Mutations in a nanobody directed at a bacterial DUF1874 domain-containing protein

The nanobody covers a surface of the DUF1874 domain-containing protein formed by one face of a helix, neighboring strands and both ends of the chain shown. Aliphatic side chains lie among charged ones there. All structures and binding outcomes below are computed, not measured. Numbering is sequential along each chain and follows no antibody scheme.

Target: MKLGLLNTSICTACGTFKLEDLTIEEAKKIAKENKNNLLSAIGHDSTAEIMSEILEVPVEVNRIQFVQEAGQAALVFKILGRPKEGQILDKKAVEEIGYKFQLLGRLD

Starting nanobody: EVQLLESGGGLVQPGGSLRLSCAASGFLSDSYVMSWVRQAPGKGPEWVSGIIIVIDFTYYARSVEGRFTISRDNSKNTLYLQMNSLRAEDTAVYYCAKVRGLTLRPLEEYFDHRGQGTLVTVSS

Each step mutates the current lead, initially the starting nanobody. Residues belong to the nanobody unless labeled as the target's.

Step 1. V33A in CDR1 accompanies P106A, L107G and E108P in CDR3, all at positions without lasting target contact. The set has essentially no predicted effect on binding and is not kept. The new residues also make no steady contact, suggesting tolerant positions, although contacts with target E33 and A73 lapse elsewhere.

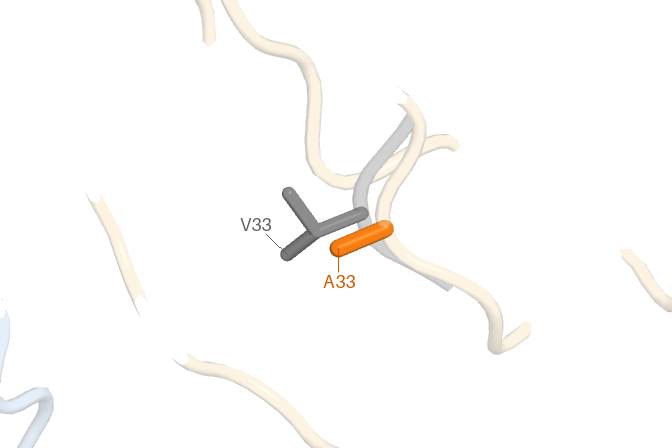
V33A, with the old side chain gray and the new one orange; target residues, blue in close-ups, are too distant to appear. Here and below, any dashes link polar atoms that lie close in one sampled model; a bond that most other predictions lack is treated as absent in the text.

Step 2. F57Y adds a hydroxyl to a CDR2 ring that rests on target K18. Predicted affinity is lower than the current lead's. The variant cannot be placed reliably, so poor accommodation of the polar group is only a possible explanation.

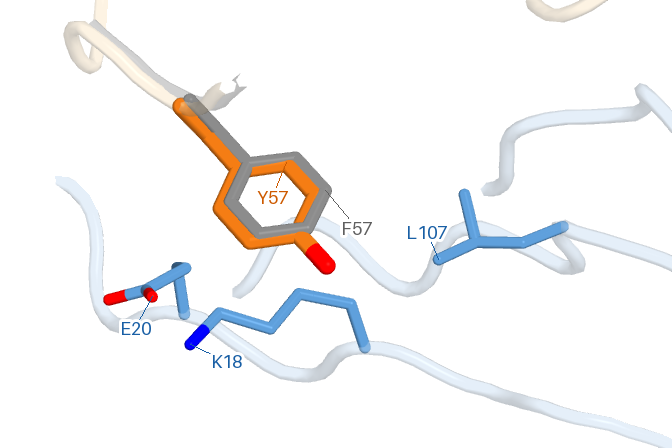
F57Y with target K18, E20 and L107.

Step 3. I52L in CDR2 joins L102F, R105Y and Y110D in CDR3. L102 contacts target L3, A73 and N34, R105 contacts target G71 and L107, and I52 and Y110 only graze the surface. The modelled grip loosens greatly. No dependable pose emerges; the added rings may crowd the interface, but no mutation is isolated.

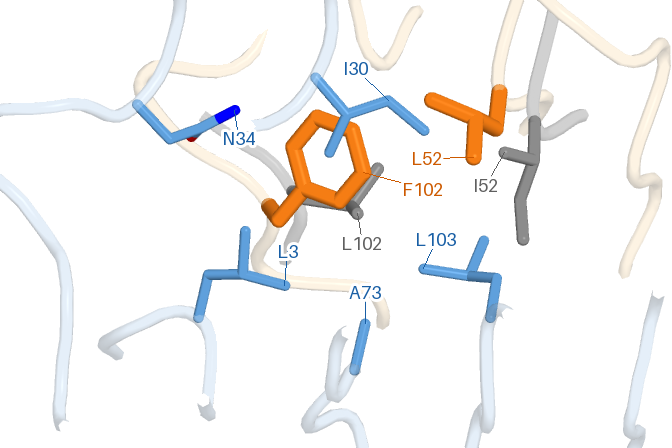
L102F and I52L with target L3, I30, N34, A73 and L103.

Step 4. S31N replaces a CDR1 serine that lies against target K29 and E33 and hydrogen-bonds to the latter. The mutation is predicted to be strongly favorable and is carried forward. N31 has no steady contact in this model, and R105 loses its hydrogen bond to the target L107 backbone, so the contacts do not explain the gain.

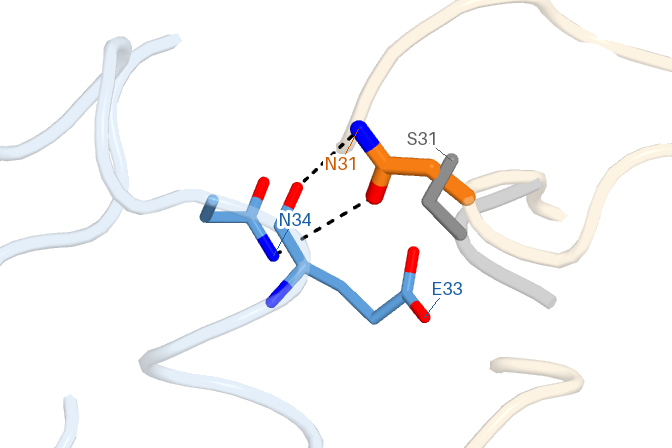
S31N with target E33 and N34, the old binder superposed on the new pose.

Step 5. E108P alone replaces a CDR3 glutamate with no persistent target contact. Predicted affinity is similar, and the current lead stands. Proline likewise stays unengaged, while L102 gains contact with target I30. This position probably contributes little.

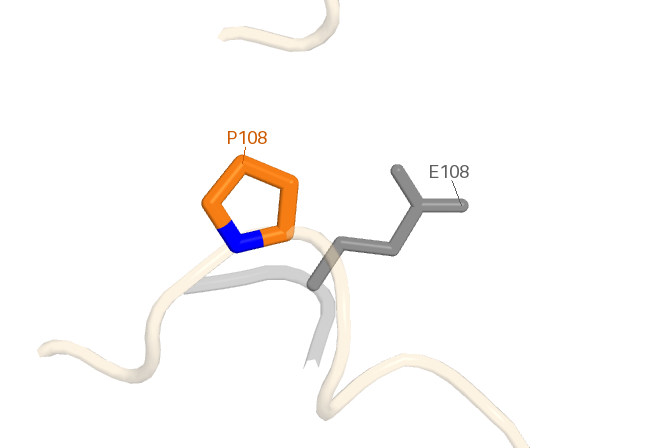
E108P, with no target residue near enough to draw.

Step 6. Y32Q (CDR1), V54I and I55T (CDR2), and Y110D (CDR3) come together. V54 touches target K29, I30 and E33, and I55 touches target E26, I30 and L103; neither tyrosine has a steady partner. The predicted grip tightens, and all four mutations are kept. Q32 hydrogen-bonds to target N34, I54 lies on target K29 and E33, and T55 meets target L22, while D110 stays free. T58 gains a hydrogen bond to target K18, and R105 settles against target A70 and G71. The added bonds and packing may help, but credit cannot be divided.

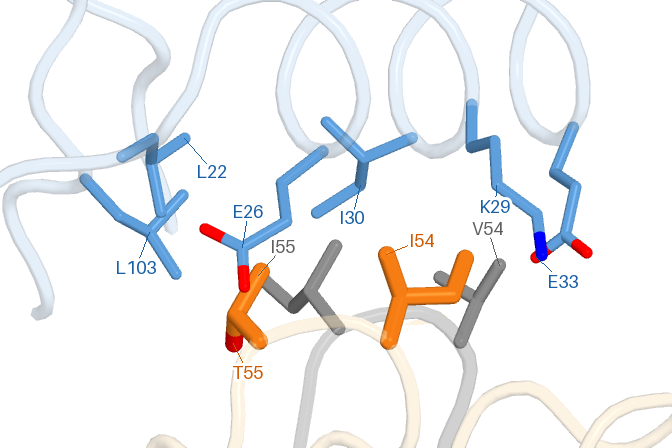
I55T and V54I with target L22, E26, K29, I30, E33 and L103.

Step 7. Q32S in CDR1 joins I54K, D56K and T58W in CDR2. Q32 and T58 hydrogen-bond to target N34 and K18 respectively, I54 covers target K29 and E33, and D56 skims target E20. The combination is predicted to be strongly unfavorable. S32 disengages and K54 hardly reaches target E26, though K56 and W58 make backbone hydrogen bonds to target K18. Weaker contact with the helix plausibly contributes.

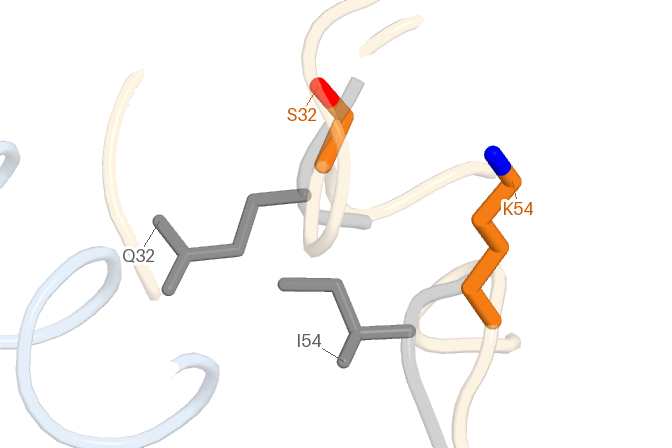
I54K and Q32S, the old binder superposed on the new pose, with no target residue in range.

Step 8. R105E reverses the charge of a CDR3 residue lying along target A70, G71 and L107. Predicted affinity is far lower than the current lead's. E105 retains only target L107, and several CDR2 contacts lapse. The shorter side chain probably covers less surface and may be repelled by nearby target D108.

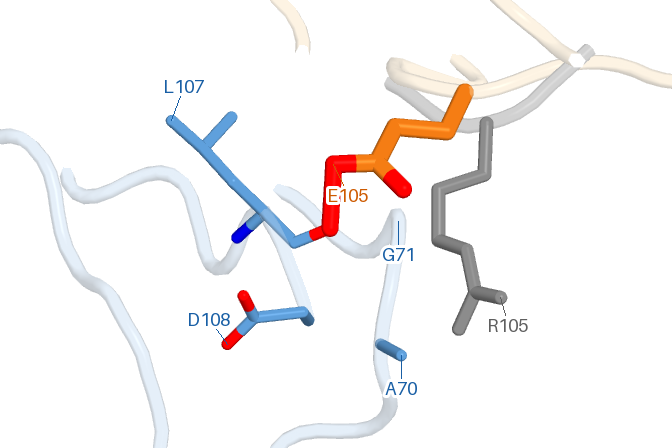
R105E with target A70, G71, L107 and D108.

Step 9. F57P removes the CDR2 aromatic ring that now spans target K18, E20 and L103. The modelled grip loosens sharply. No reliable pose results; proline may both forfeit the packing and distort the backbone.

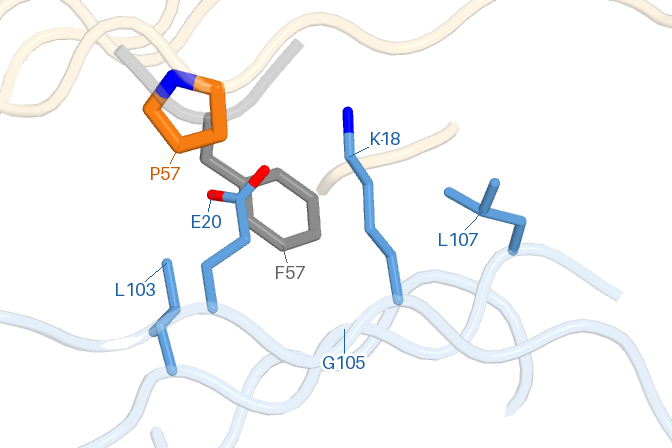
F57P with target K18, E20, L103, G105 and L107.

Step 10. I54K in CDR2 accompanies L102K, L104G and R105Q in CDR3. I54 touches the target helix, L102 meets target L3, I30 and A73, and L104 and R105 both contact target G71 and L107. The set is computed to be strongly unfavorable. The complex is too uncertain to interpret, but losing three hydrophobic side chains is a likely cost.

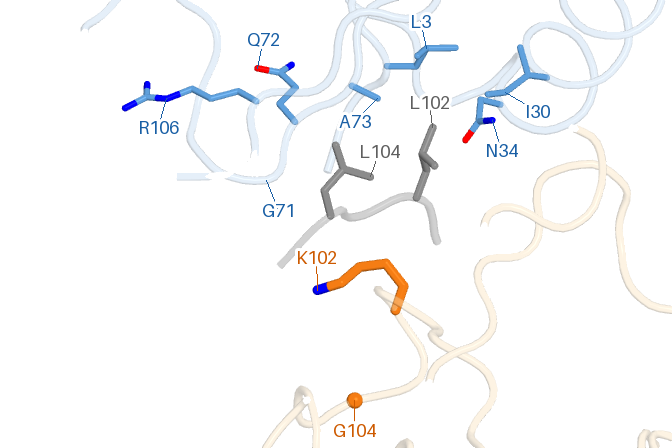
L104G and L102K, superposed on the earlier pose, with target L3, I30, G71 and A73 among the residues drawn.

Step 11. F57K puts a flexible cation in place of the ring on target K18, E20 and L103. Predicted affinity is lower. K57 lies against target E20 and L22 and hydrogen-bonds to the target D21 backbone, while T58 loses a hydrogen bond to target K18. With tyrosine and proline also faring worse, the site appears to prefer a flat, wholly nonpolar ring.

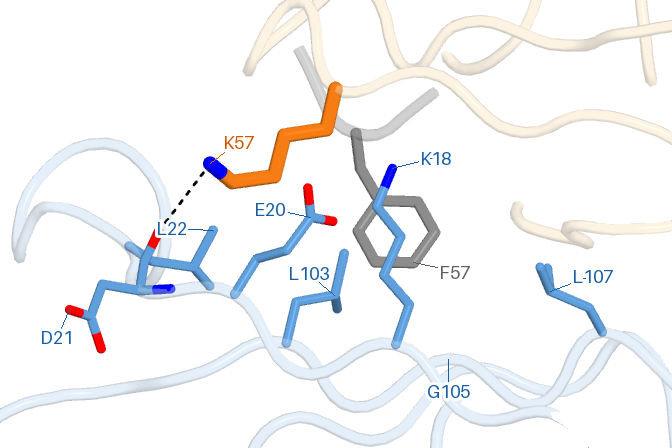
F57K with target residues including K18, E20, D21, L22 and L103.

Step 12. Q32Y, I52W, I54Q and L104I span all three CDRs. Q32 and I54 engage the target helix, I52 brushes target I30 and L103, and L104 sits on target G71, G105 and L107. The predicted grip loosens greatly. The nanobody shifts: I104 moves to target L22 and E26, Q54 bonds to the target M1 backbone, W52 meets target L103, and Y32 is unengaged. The original fit seems unable to accommodate this combination.

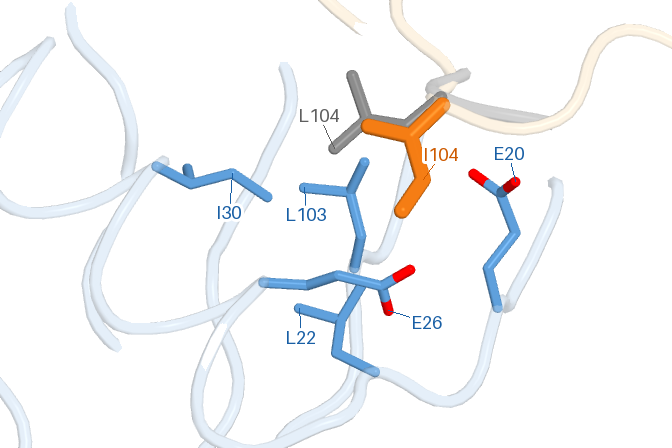
L104I with target E20, L22, E26, I30 and L103, the old binder superposed on the new pose.

Step 13. T55V and T58L alter CDR2 residues touching target L22 and K18 respectively; L102Y and L104T alter the CDR3 leucines near target L3 and G71. The set is predicted to be strongly unfavorable. V55 adds target E26, but L58 keeps only its backbone bond to target K18. Y102 leaves target L3 and A73 to lie on target I30 and N34, and T104 adds hydrogen bonds to the target G71 and R106 backbones. The new polar contacts apparently do not repay the losses.

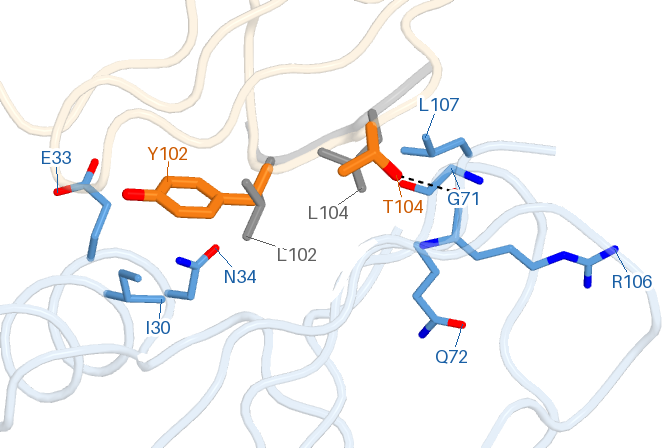
L104T and L102Y with target residues including I30, N34, G71, R106 and L107.

Step 14. S29I enlarges a CDR1 residue that has no steady target contact. Predicted affinity is higher, and the variant becomes the current lead. I29 is also unengaged, while I54 gains target I30 and Q32 loses its bond to target N34. An indirect effect on loop shape is possible, but the contacts do not settle it.

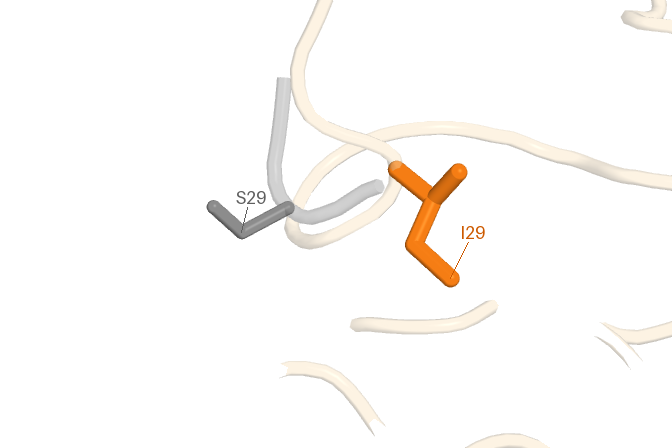
S29I, the old binder superposed on the new pose, with no target residue in range.

Step 15. I54Q makes polar a CDR2 side chain resting on target K29, I30 and E33. The modelled grip loosens. Q54 keeps only target K29, suggesting that a branched hydrocarbon better suits target I30 and the aliphatic stems of its charged neighbors.

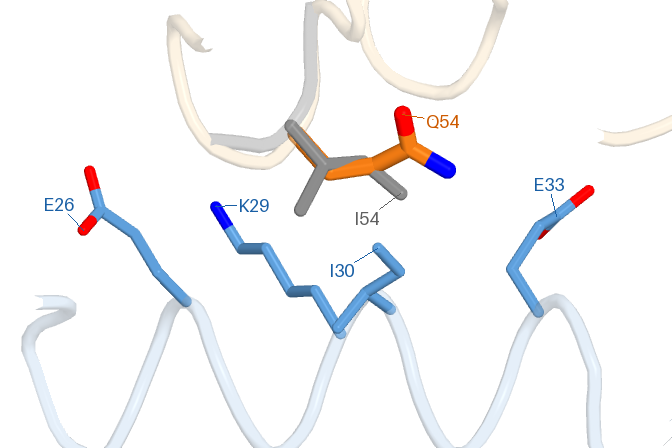
I54Q with target E26, K29, I30 and E33.

Step 16. N31D, I52L, F57Y and L104H involve all three CDRs. N31 now hydrogen-bonds to target E33, I52 is marginal, F57 covers target K18, E20 and L103, and L104 covers target G71, G105 and L107. The combination is predicted to be strongly unfavorable. No trustworthy pose is obtained. F57Y is already unfavorable alone, and D31 may repel target E33.

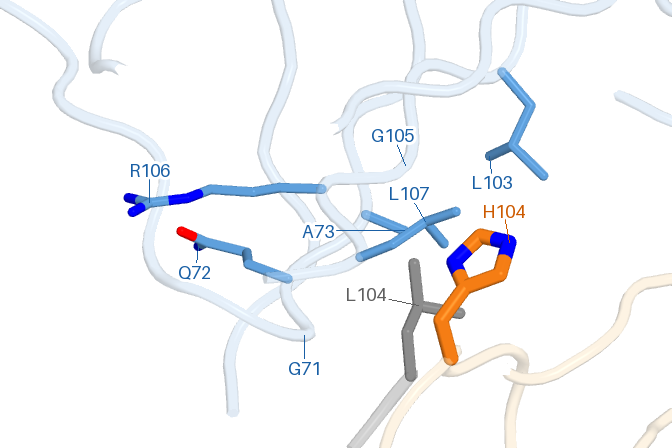
L104H with target residues including G71, A73, G105 and L107.

Step 17. L104Y replaces the CDR3 leucine that covers target G71, G105 and L107 and shares a backbone hydrogen bond with target G71. Predicted affinity is lower than the current lead's. Y104 preserves these contacts and adds target A73, but CDR2 contacts rearrange, including loss of T55 from target L22 and F57 from target E20. The bulkier ring may disturb the fit elsewhere.

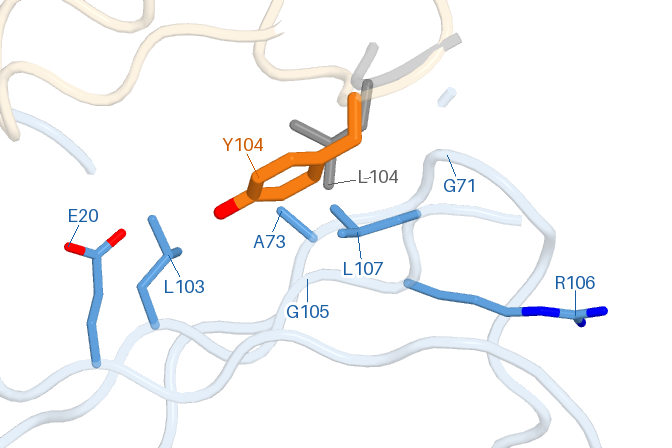
L104Y with target residues including E20, G71, A73, G105 and L107.

Step 18. Y59F removes the hydroxyl from a CDR2 residue in glancing contact with target L107. The predicted grip neither tightens nor loosens appreciably, and the mutation is not kept. F59 makes the same light contact, so the hydroxyl seems dispensable.

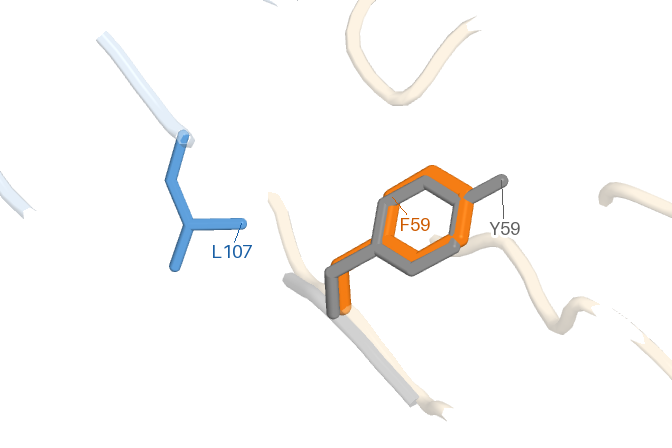
Y59F with target L107.

The best design is that of step 14. It carries S29I, S31N, Y32Q, V54I, I55T and Y110D, and is predicted to bind far better than the starting nanobody.

Final nanobody: EVQLLESGGGLVQPGGSLRLSCAASGFLIDNQVMSWVRQAPGKGPEWVSGIIIITDFTYYARSVEGRFTISRDNSKNTLYLQMNSLRAEDTAVYYCAKVRGLTLRPLEEDFDHRGQGTLVTVSS

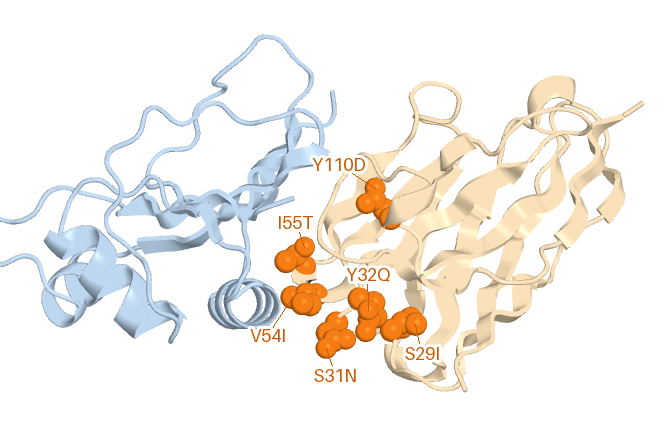
The final complex, with the target pale blue, the nanobody pale orange and side chains that differ from the start as orange spheres.

The predictions favor an interface carried by CDR2 and CDR3. Single mutations support a branched hydrophobe at position 54 against target K29, I30 and E33; phenylalanine at 57 across target K18, E20 and L103; leucine at 104 on target G71, G105 and L107; and arginine at 105 along target A70, G71 and L107. L102 on target L3, T55 on target L22, T58 bonded to target K18 and the framework R62 salt bridge to target D108 add to the interface, although none is tested alone. In CDR1, the predictions prefer asparagine at 31, which ultimately hydrogen-bonds to target E33, and isoleucine at 29, for reasons that remain unclear. Positions 59 and 108 tolerate the changes tried. The predictions disfavor glutamine at 54, tyrosine, lysine or proline at 57, tyrosine at 104, glutamate at 105, and every combination tried that replaces L102 or L104.